The surface this binder covers is a stretch of helices, with strands and loops alongside, on a winged helix DNA-binding domain-containing protein from unclassified Bdellovibrionales. The binder is a nanobody, numbered sequentially along its chain rather than by an antibody scheme. The structures and effects on binding are all computed best guesses, and nothing has been measured.

Target: MGQMEFDRIIHQPVRTRIVAFLAKHGPTDYVTLRDQLGLSDGHMTTHMRELIGAEYVRFEKEFVDNKKPRTTYKLNATGRKRFAAYREVLKKLVEDRTNRRAEAV

Starting binder: QVQLQESGGGTVQPGGSLKLSCSAAPEIARKITAMGWFRQAPGQEREFVAGIFWYTGTTYYADSVKGRFTISRDNAMNAVYLQMNSVKAEDTAVYYCAAEVLEFRGGEPEYEIYWGQGTQVTVSS

The two are predicted to dock like this:
């Protein structure tokens, strides 16, 4: 219990929501992600930069002949693994250690 | 106009130590995702030396410098350092600071690389 530490890349209200959305819905374009989460462009780019820079999120560009590239964002394998660990920290924080210890005895 | 400013170059004896510094201008500092050092000896290609991911602090080194050089950062000063220990004659080169920046132009992400002007390191007896 006293050794629980939140992943500091994920443990921020906006970044938690971005990571959770991508974990649930898979690869998502910028506009859909921004609009579904109700983010300004400034908040979107600031927090996405941190997630991409930490290699939790990756972007992929799809090029069409006469149109600008379509960009989607997705969790990397690292991001999925770190988010799973983040959820375990939350779970342990809310669990009753006395109940778990009593069951083990 | 200068985005990256190197310092700390000079002459050092074989087996000696030297510390290089590089600071980023405020306008790019918020957008940095990685920083690092490259070097170029006369008649040779520019080669990677060491790098650090800005948000994780994860470091990378070329095989030729592992165990001798250490890269570190100072977020408050928007700076990166290269501690060069046990230097060898083959470490003689111009050392360039580099910064990887992630821009969002019209909402589209794009990586850009900024380079410093270089600082000379000379290893001589």
């Amino acid at each position: 219990m006293g050794q629980m530490e939140f992943d500091r890349i994920i443990h921020q209200p906006v970044r938690t929501r971005i990571v959770a959305f991508l974990a649930k819905h898979g690869p998502t374009d910028y506009v859909t992600l921004r609009d579904q989460l109700g983010l300004s462009d400034g908040h979107m780019t600031t927090h996405m930069r941190e997630l991409i820079g930490a290699e939790y999120v990756r972007f992929e560009k799809e090029f069409v002949d006469n149109k600008k590239p379509r960009t989607t964002y997705k969790l990397n394998a690292t991001g999925r693994k770190r988010f799973a660990a983040y959820r375990e920290v939350l779970k342990k924080l809310v669990e009753d250690r006395t109940n778990r210890r009593a069951e083990a005895v | 106009q200068v985005q990256l400013q190197e310092s700390g170059g000079g002459t050092v004896q074989p087996g000696g130590s030297l510390k290089l510094s590089c600071s980023a201008a405020p306008e790019i500092a918020r957008k940095i995702t990685a920083m690092g050092w490259f070097r170029q000896a006369p008649g040779q290609e520019r080669e990677f030396v060491a790098g650090i991911f800005w948000y994780t602090g994860t470091t990378y080194y070329a095989d030729s410098v592992k165990g001798r050089f250490t890269i570190s950062r100072d977020n408050a000063m928007n700076a990166v350092y290269l501690q060069m220990n046990s230097v060898k004659a083959e470490d003689t080169a111009v050392y360039y600071c580099a910064a990887e920046v992630l821009e969002f132009r019209g909402g589209e992400p794009e990586y850009e690389i900024y380079w410093g002007q270089g600082t000379q390191v000379t290893v001589s007896s």

At the outset, the binder's CDR1 and CDR2 rest on the target from Arg49 to Glu55, while CDR3 spans helix and strands. Each variant is built on the best design so far, the incumbent, and compared with it.

Judged against the starting incumbent, phenylalanine 104 to leucine confers greatly diminished predicted binding. This CDR3 ring lies against the target's helical Thr45, Met48 and Arg49, and with leucine no reliable complex emerges. Presumably a smaller, branched side chain cannot cover the same surface.

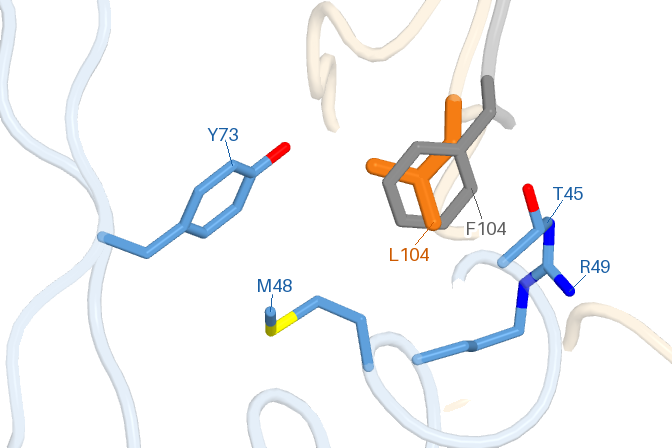
Phenylalanine 104 to leucine beside target Thr45, Met48, Arg49 and Tyr73, with the old side chain gray, the new one orange and target residues blue. In every panel, a dashed line is a polar contact in that particular model; the text follows the consensus of the predictions, so the two can differ.

With glycine 107 to leucine and proline 109 to leucine, both in CDR3, predicted affinity sinks far below the incumbent's. Gly107 only grazes the target's Tyr30 and Tyr73, whereas Pro109 sits on the strand residues Phe59 and Thr71 and makes a backbone hydrogen bond to Lys61. The variant's placement is uncertain, and either swap could be responsible.

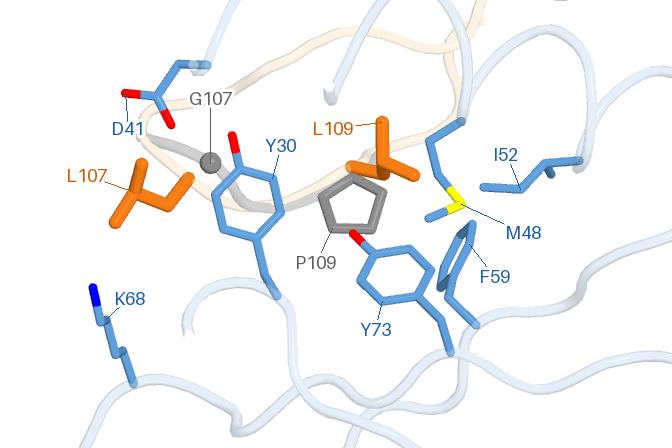
Glycine 107 to leucine and proline 109 to leucine, laid onto the earlier pose, near target Tyr30, Phe59 and Tyr73.

Once proline 109 to isoleucine is made alone, the binder is expected to grip far more loosely than the incumbent. No dependable pose replaces the proline's strand contacts. Isoleucine is amply hydrophobic, so the missing ingredient may be proline's compact ring and its restraint on the backbone.

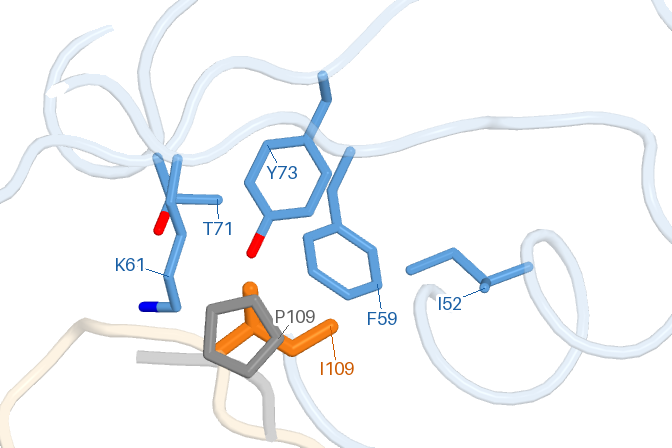
Proline 109 to isoleucine near target Phe59, Lys61 and Thr71.

With tyrosine 55 to methionine and phenylalanine 104 to leucine in place, modelled binding is much weaker than the incumbent's. Tyr55, in CDR2, covers the target's Glu50, Gly53 and Ala54, and the variant finds no convincing fit. Leucine 104 is already damaging alone, so this says little about methionine.

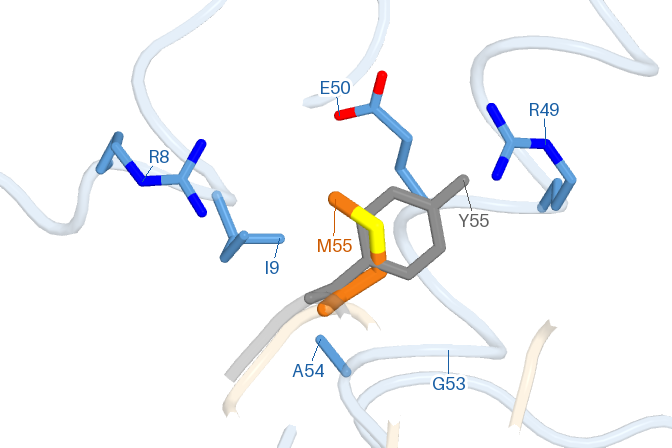
Tyrosine 55 to methionine near target Glu50, Gly53 and Ala54.

Against the incumbent, tyrosine 55 to leucine with phenylalanine 104 to serine likely loses heavily on predicted binding. Both aromatic rings leave the target's helix, and the binder has no clear docking position. Small, polar serine seems a poor partner for the target's Met48, but the two swaps cannot be separated.

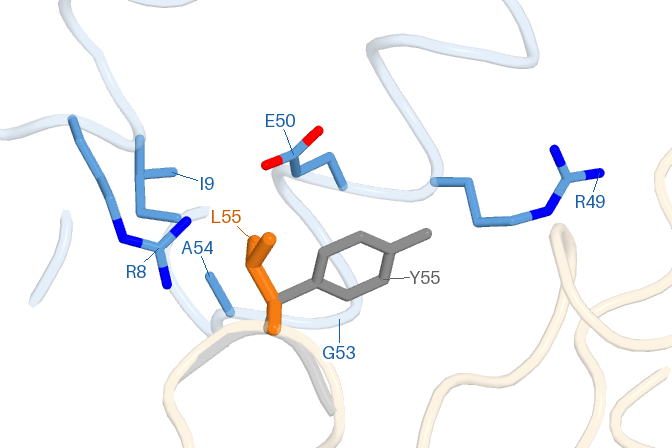
Tyrosine 55 to leucine, laid onto the earlier pose, near target Glu50, Gly53 and Ala54.

Judged against the incumbent, tyrosine 60 to arginine with glycine 107 to tyrosine confers improved predicted binding. Position 60, in CDR2, has no consistent target contact with either side chain. Tyr107, however, turns a glancing touch into packing on the target's Tyr30 and Val31, plus a hydrogen bond to Arg34. That makes it the likelier contributor, though it is not tested alone. Both swaps carry forward.

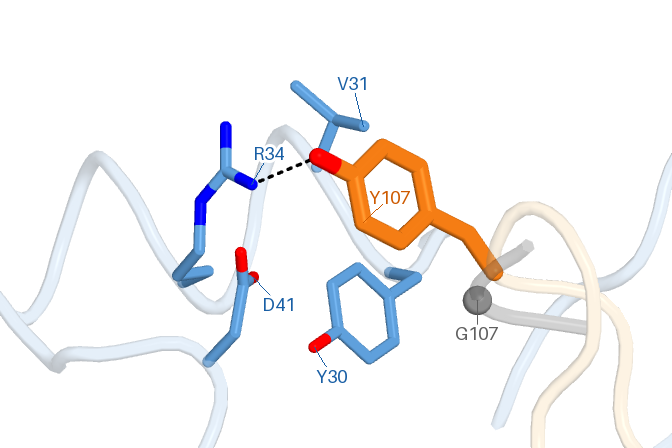
Glycine 107 to tyrosine near target Tyr30, Val31 and Arg34.

For the variant pairing phenylalanine 104 to tryptophan with proline 109 to leucine, predicted affinity falls far below the new incumbent's. The old residues cover the target's helix around Met48 and its strands at Phe59, Thr71 and Tyr73, and the new pair gives no trustworthy pose. Losing the proline has been costly before, so tryptophan is not necessarily to blame.

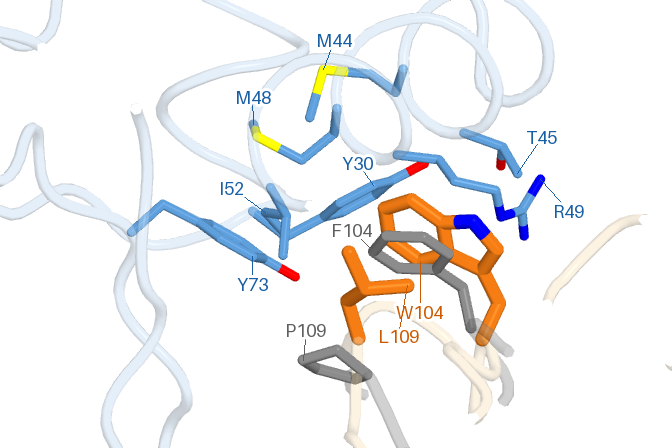
Phenylalanine 104 to tryptophan and proline 109 to leucine, with target Thr45, Met48, Arg49 and Tyr73.

Once phenylalanine 53 to arginine is made, the binder is predicted to grip more tightly than the incumbent. The CDR2 phenylalanine by now only brushes the target's Glu55, while arginine hydrogen-bonds to the backbone of the target's Gly53. A long hydrogen-bond donor apparently suits this polar spot better than an underused ring. The swap is kept.

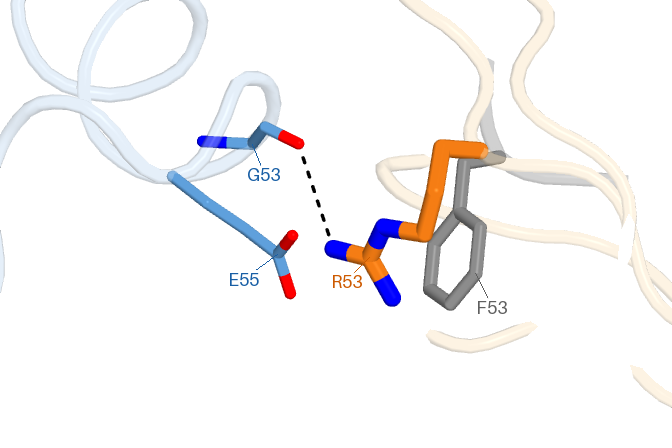
Phenylalanine 53 to arginine beside target Gly53 and Glu55.

With glutamate 103 to aspartate and phenylalanine 104 to tryptophan in place, computed binding is stronger than the incumbent's. Glu103 hardly reaches the target's Arg49, but the shorter aspartate forms a salt bridge with it. Trp104 keeps the packing on Thr45, Met48 and Arg49, extends to Tyr30 and Ile52, and hydrogen-bonds to Tyr73, something phenylalanine cannot do for lack of a ring NH. Elsewhere, the binder's Thr33 gains contact with Arg49 and its Pro109 loses Tyr73.

Either swap may contribute, and both join the incumbent. Since tryptophan is accommodated here, leucine 109 looks the likelier cause of the earlier pair's setback.

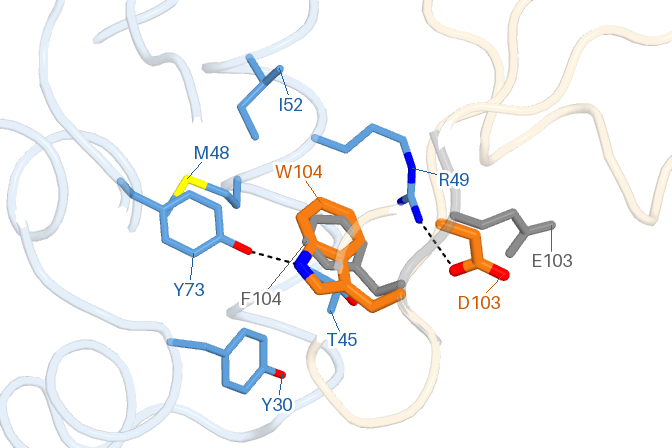
Glutamate 103 to aspartate and phenylalanine 104 to tryptophan, with target Tyr30, Met48, Arg49, Ile52 and Tyr73.

Against that incumbent, alanine 29 to serine with tyrosine 111 to tryptophan likely ties on predicted binding. Position 29, in CDR1, makes no lasting target contact either way. In CDR3, Trp111 keeps the tyrosine's contact with the target's Phe59 and adds Ile52, without evident benefit. Neither swap is kept.

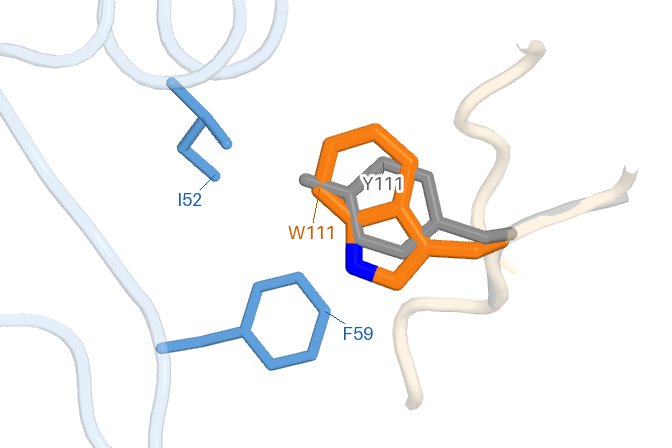
Tyrosine 111 to tryptophan beside target Ile52 and Phe59.

Judged against the incumbent, glutamate 110 to aspartate with tyrosine 111 to glutamate confers essentially no change in modelled binding. Neither acid at 110 holds on to the target, and Glu111 still leans on the target's Phe59, suggesting that this contact needs no ring. The binder's Arg53 picks up Glu55 while its Lys31 lets go of Arg49. The incumbent stays.

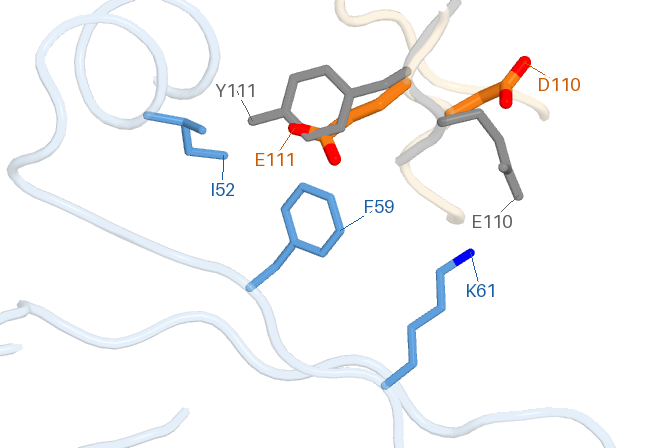
Glutamate 110 to aspartate and tyrosine 111 to glutamate near target Ile52, Phe59 and Lys61.

With tyrosine 55 to phenylalanine and tyrosine 107 to phenylalanine, predicted affinity stays about level with the incumbent's. Phe55 retains the tyrosine's current contacts, a backbone hydrogen bond to the target's Arg8 and packing on Arg49, Glu50 and Gly53. Phe107 still covers Tyr30 and Val31 but loses the bond to Arg34. The rings therefore seem to matter more than the hydroxyls. The incumbent keeps its tyrosines.

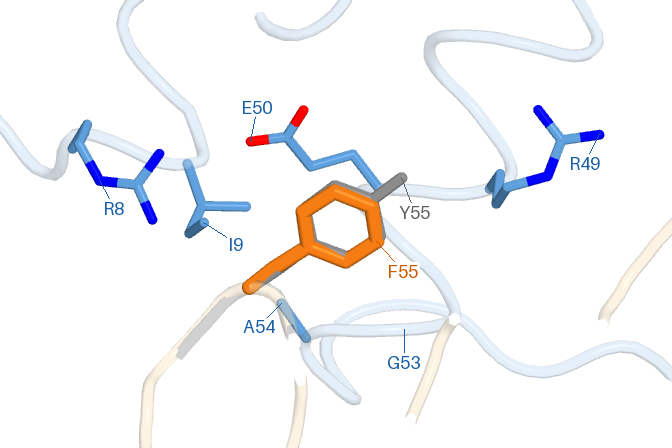
Tyrosine 55 to phenylalanine near target Arg8, Arg49, Glu50 and Gly53.

Once glutamate 110 to valine is made, the binder is expected to grip about as tightly as the incumbent. Neither residue steadily engages the target, which probably explains why the charge is dispensable. The binder's Thr33 slips off Arg49 at no apparent cost, and the swap is set aside.

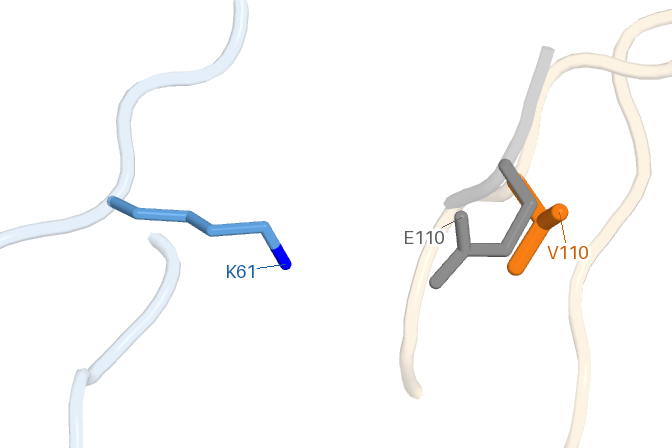
Glutamate 110 to valine with target Lys61.

With tyrosine 111 to tryptophan alone in place, computed binding is about the same as the incumbent's. The larger ring again reaches the target's Ile52 as well as Phe59. The binder's Leu102 and Trp104 already cover Ile52, so further packing there may be redundant. Tyrosine stays.

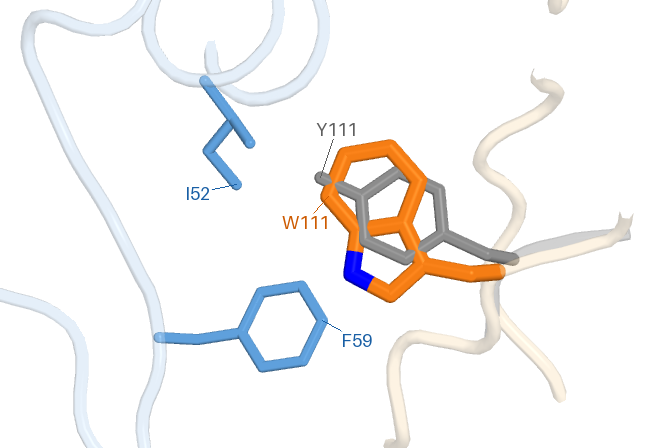
Tyrosine 111 to tryptophan on its own, beside target Ile52 and Phe59.

Against the incumbent, threonine 33 to glutamine with tryptophan 104 to histidine likely loses by a wide margin on predicted binding. In CDR1, Gln33 trades packing on the target's Arg49 and Gly53 for hydrogen bonds to their backbone, while the binder's Arg53 loses its own bond to Gly53. His104 keeps Tyr30, Thr45 and the bond to Tyr73 but gives up Met48, Arg49 and Ile52. Hydrogen bonds apparently cannot replace that nonpolar coverage, although either swap may be at fault.

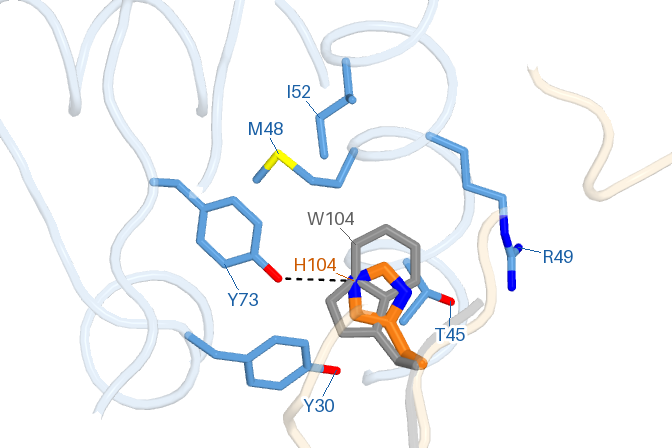
Tryptophan 104 to histidine among target Tyr30, Thr45, Met48, Arg49, Ile52 and Tyr73.

Judged against the incumbent, tyrosine 55 to phenylalanine with proline 109 to arginine confers sharply diminished predicted binding. The complex can no longer be placed with confidence. Phe55 is tolerated in the earlier pairing, so suspicion falls on putting a long, flexible, charged residue where proline meets the target's Phe59 and Thr71.

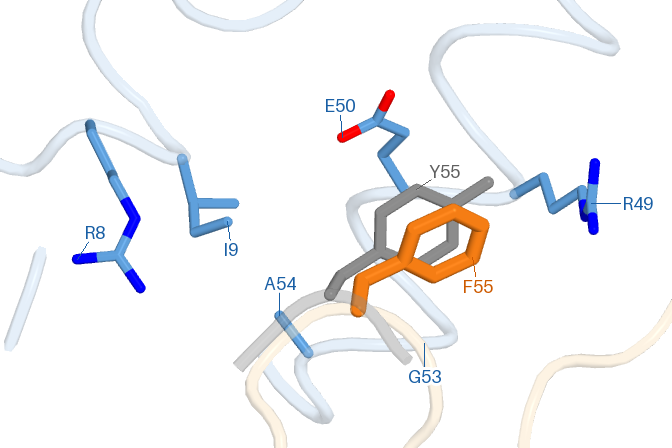
Tyrosine 55 to phenylalanine with target Arg8, Arg49, Glu50 and Gly53.

For lysine 31 to tryptophan with leucine 102 to methionine, predicted affinity drops far below the incumbent's. Lys31, in CDR1, lies along the target's Arg49. Leu102, in CDR3, bonds to that arginine through the backbone and nestles against it, Ile52 and Phe59. The variant has no credible pose, so contacts cannot show whether tryptophan's bulk or methionine's flexibility is the problem.

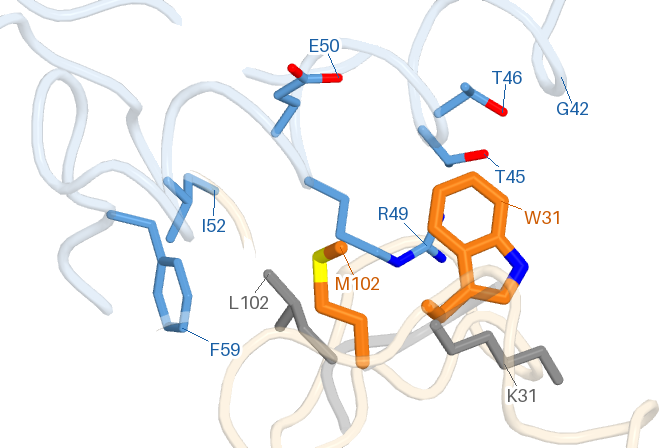
Lysine 31 to tryptophan and leucine 102 to methionine, laid onto the earlier pose, near target Arg49, Ile52 and Phe59.

The best design overall carries phenylalanine 53 to arginine, tyrosine 60 to arginine, glutamate 103 to aspartate, phenylalanine 104 to tryptophan and glycine 107 to tyrosine. It is predicted to bind far better than the start, with a confidently modelled interface.

Final binder: QVQLQESGGGTVQPGGSLKLSCSAAPEIARKITAMGWFRQAPGQEREFVAGIRWYTGTTRYADSVKGRFTISRDNAMNAVYLQMNSVKAEDTAVYYCAAEVLDWRGYEPEYEIYWGQGTQVTVSS

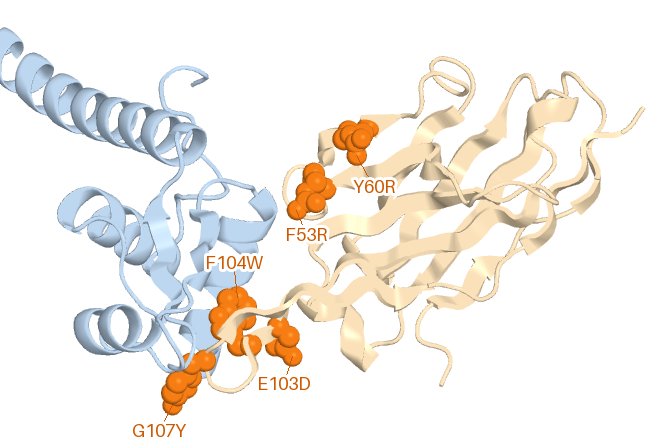
The whole final complex, with the target pale blue, the binder pale orange and side chains that differ from the start as orange spheres.

For this target, the predictions favor a large aromatic at binder position 104, with tryptophan spanning the target's Tyr30, Thr45, Met48, Arg49 and Ile52, and an aspartate at 103 facing Arg49. They favor proline at 109 against the strands, tyrosine or phenylalanine at both 55 and 107, and arginine at 53 reaching the backbone of the target's Gly53. The binder's Lys31, Thr33 and Leu102 are safest left around the target's Arg49, though none is changed alone. Positions 29, 110 and 111 accept the substitutions tried without gaining from them. Above all, the predictions argue against shrinking the side chain at 104 or replacing the proline at 109.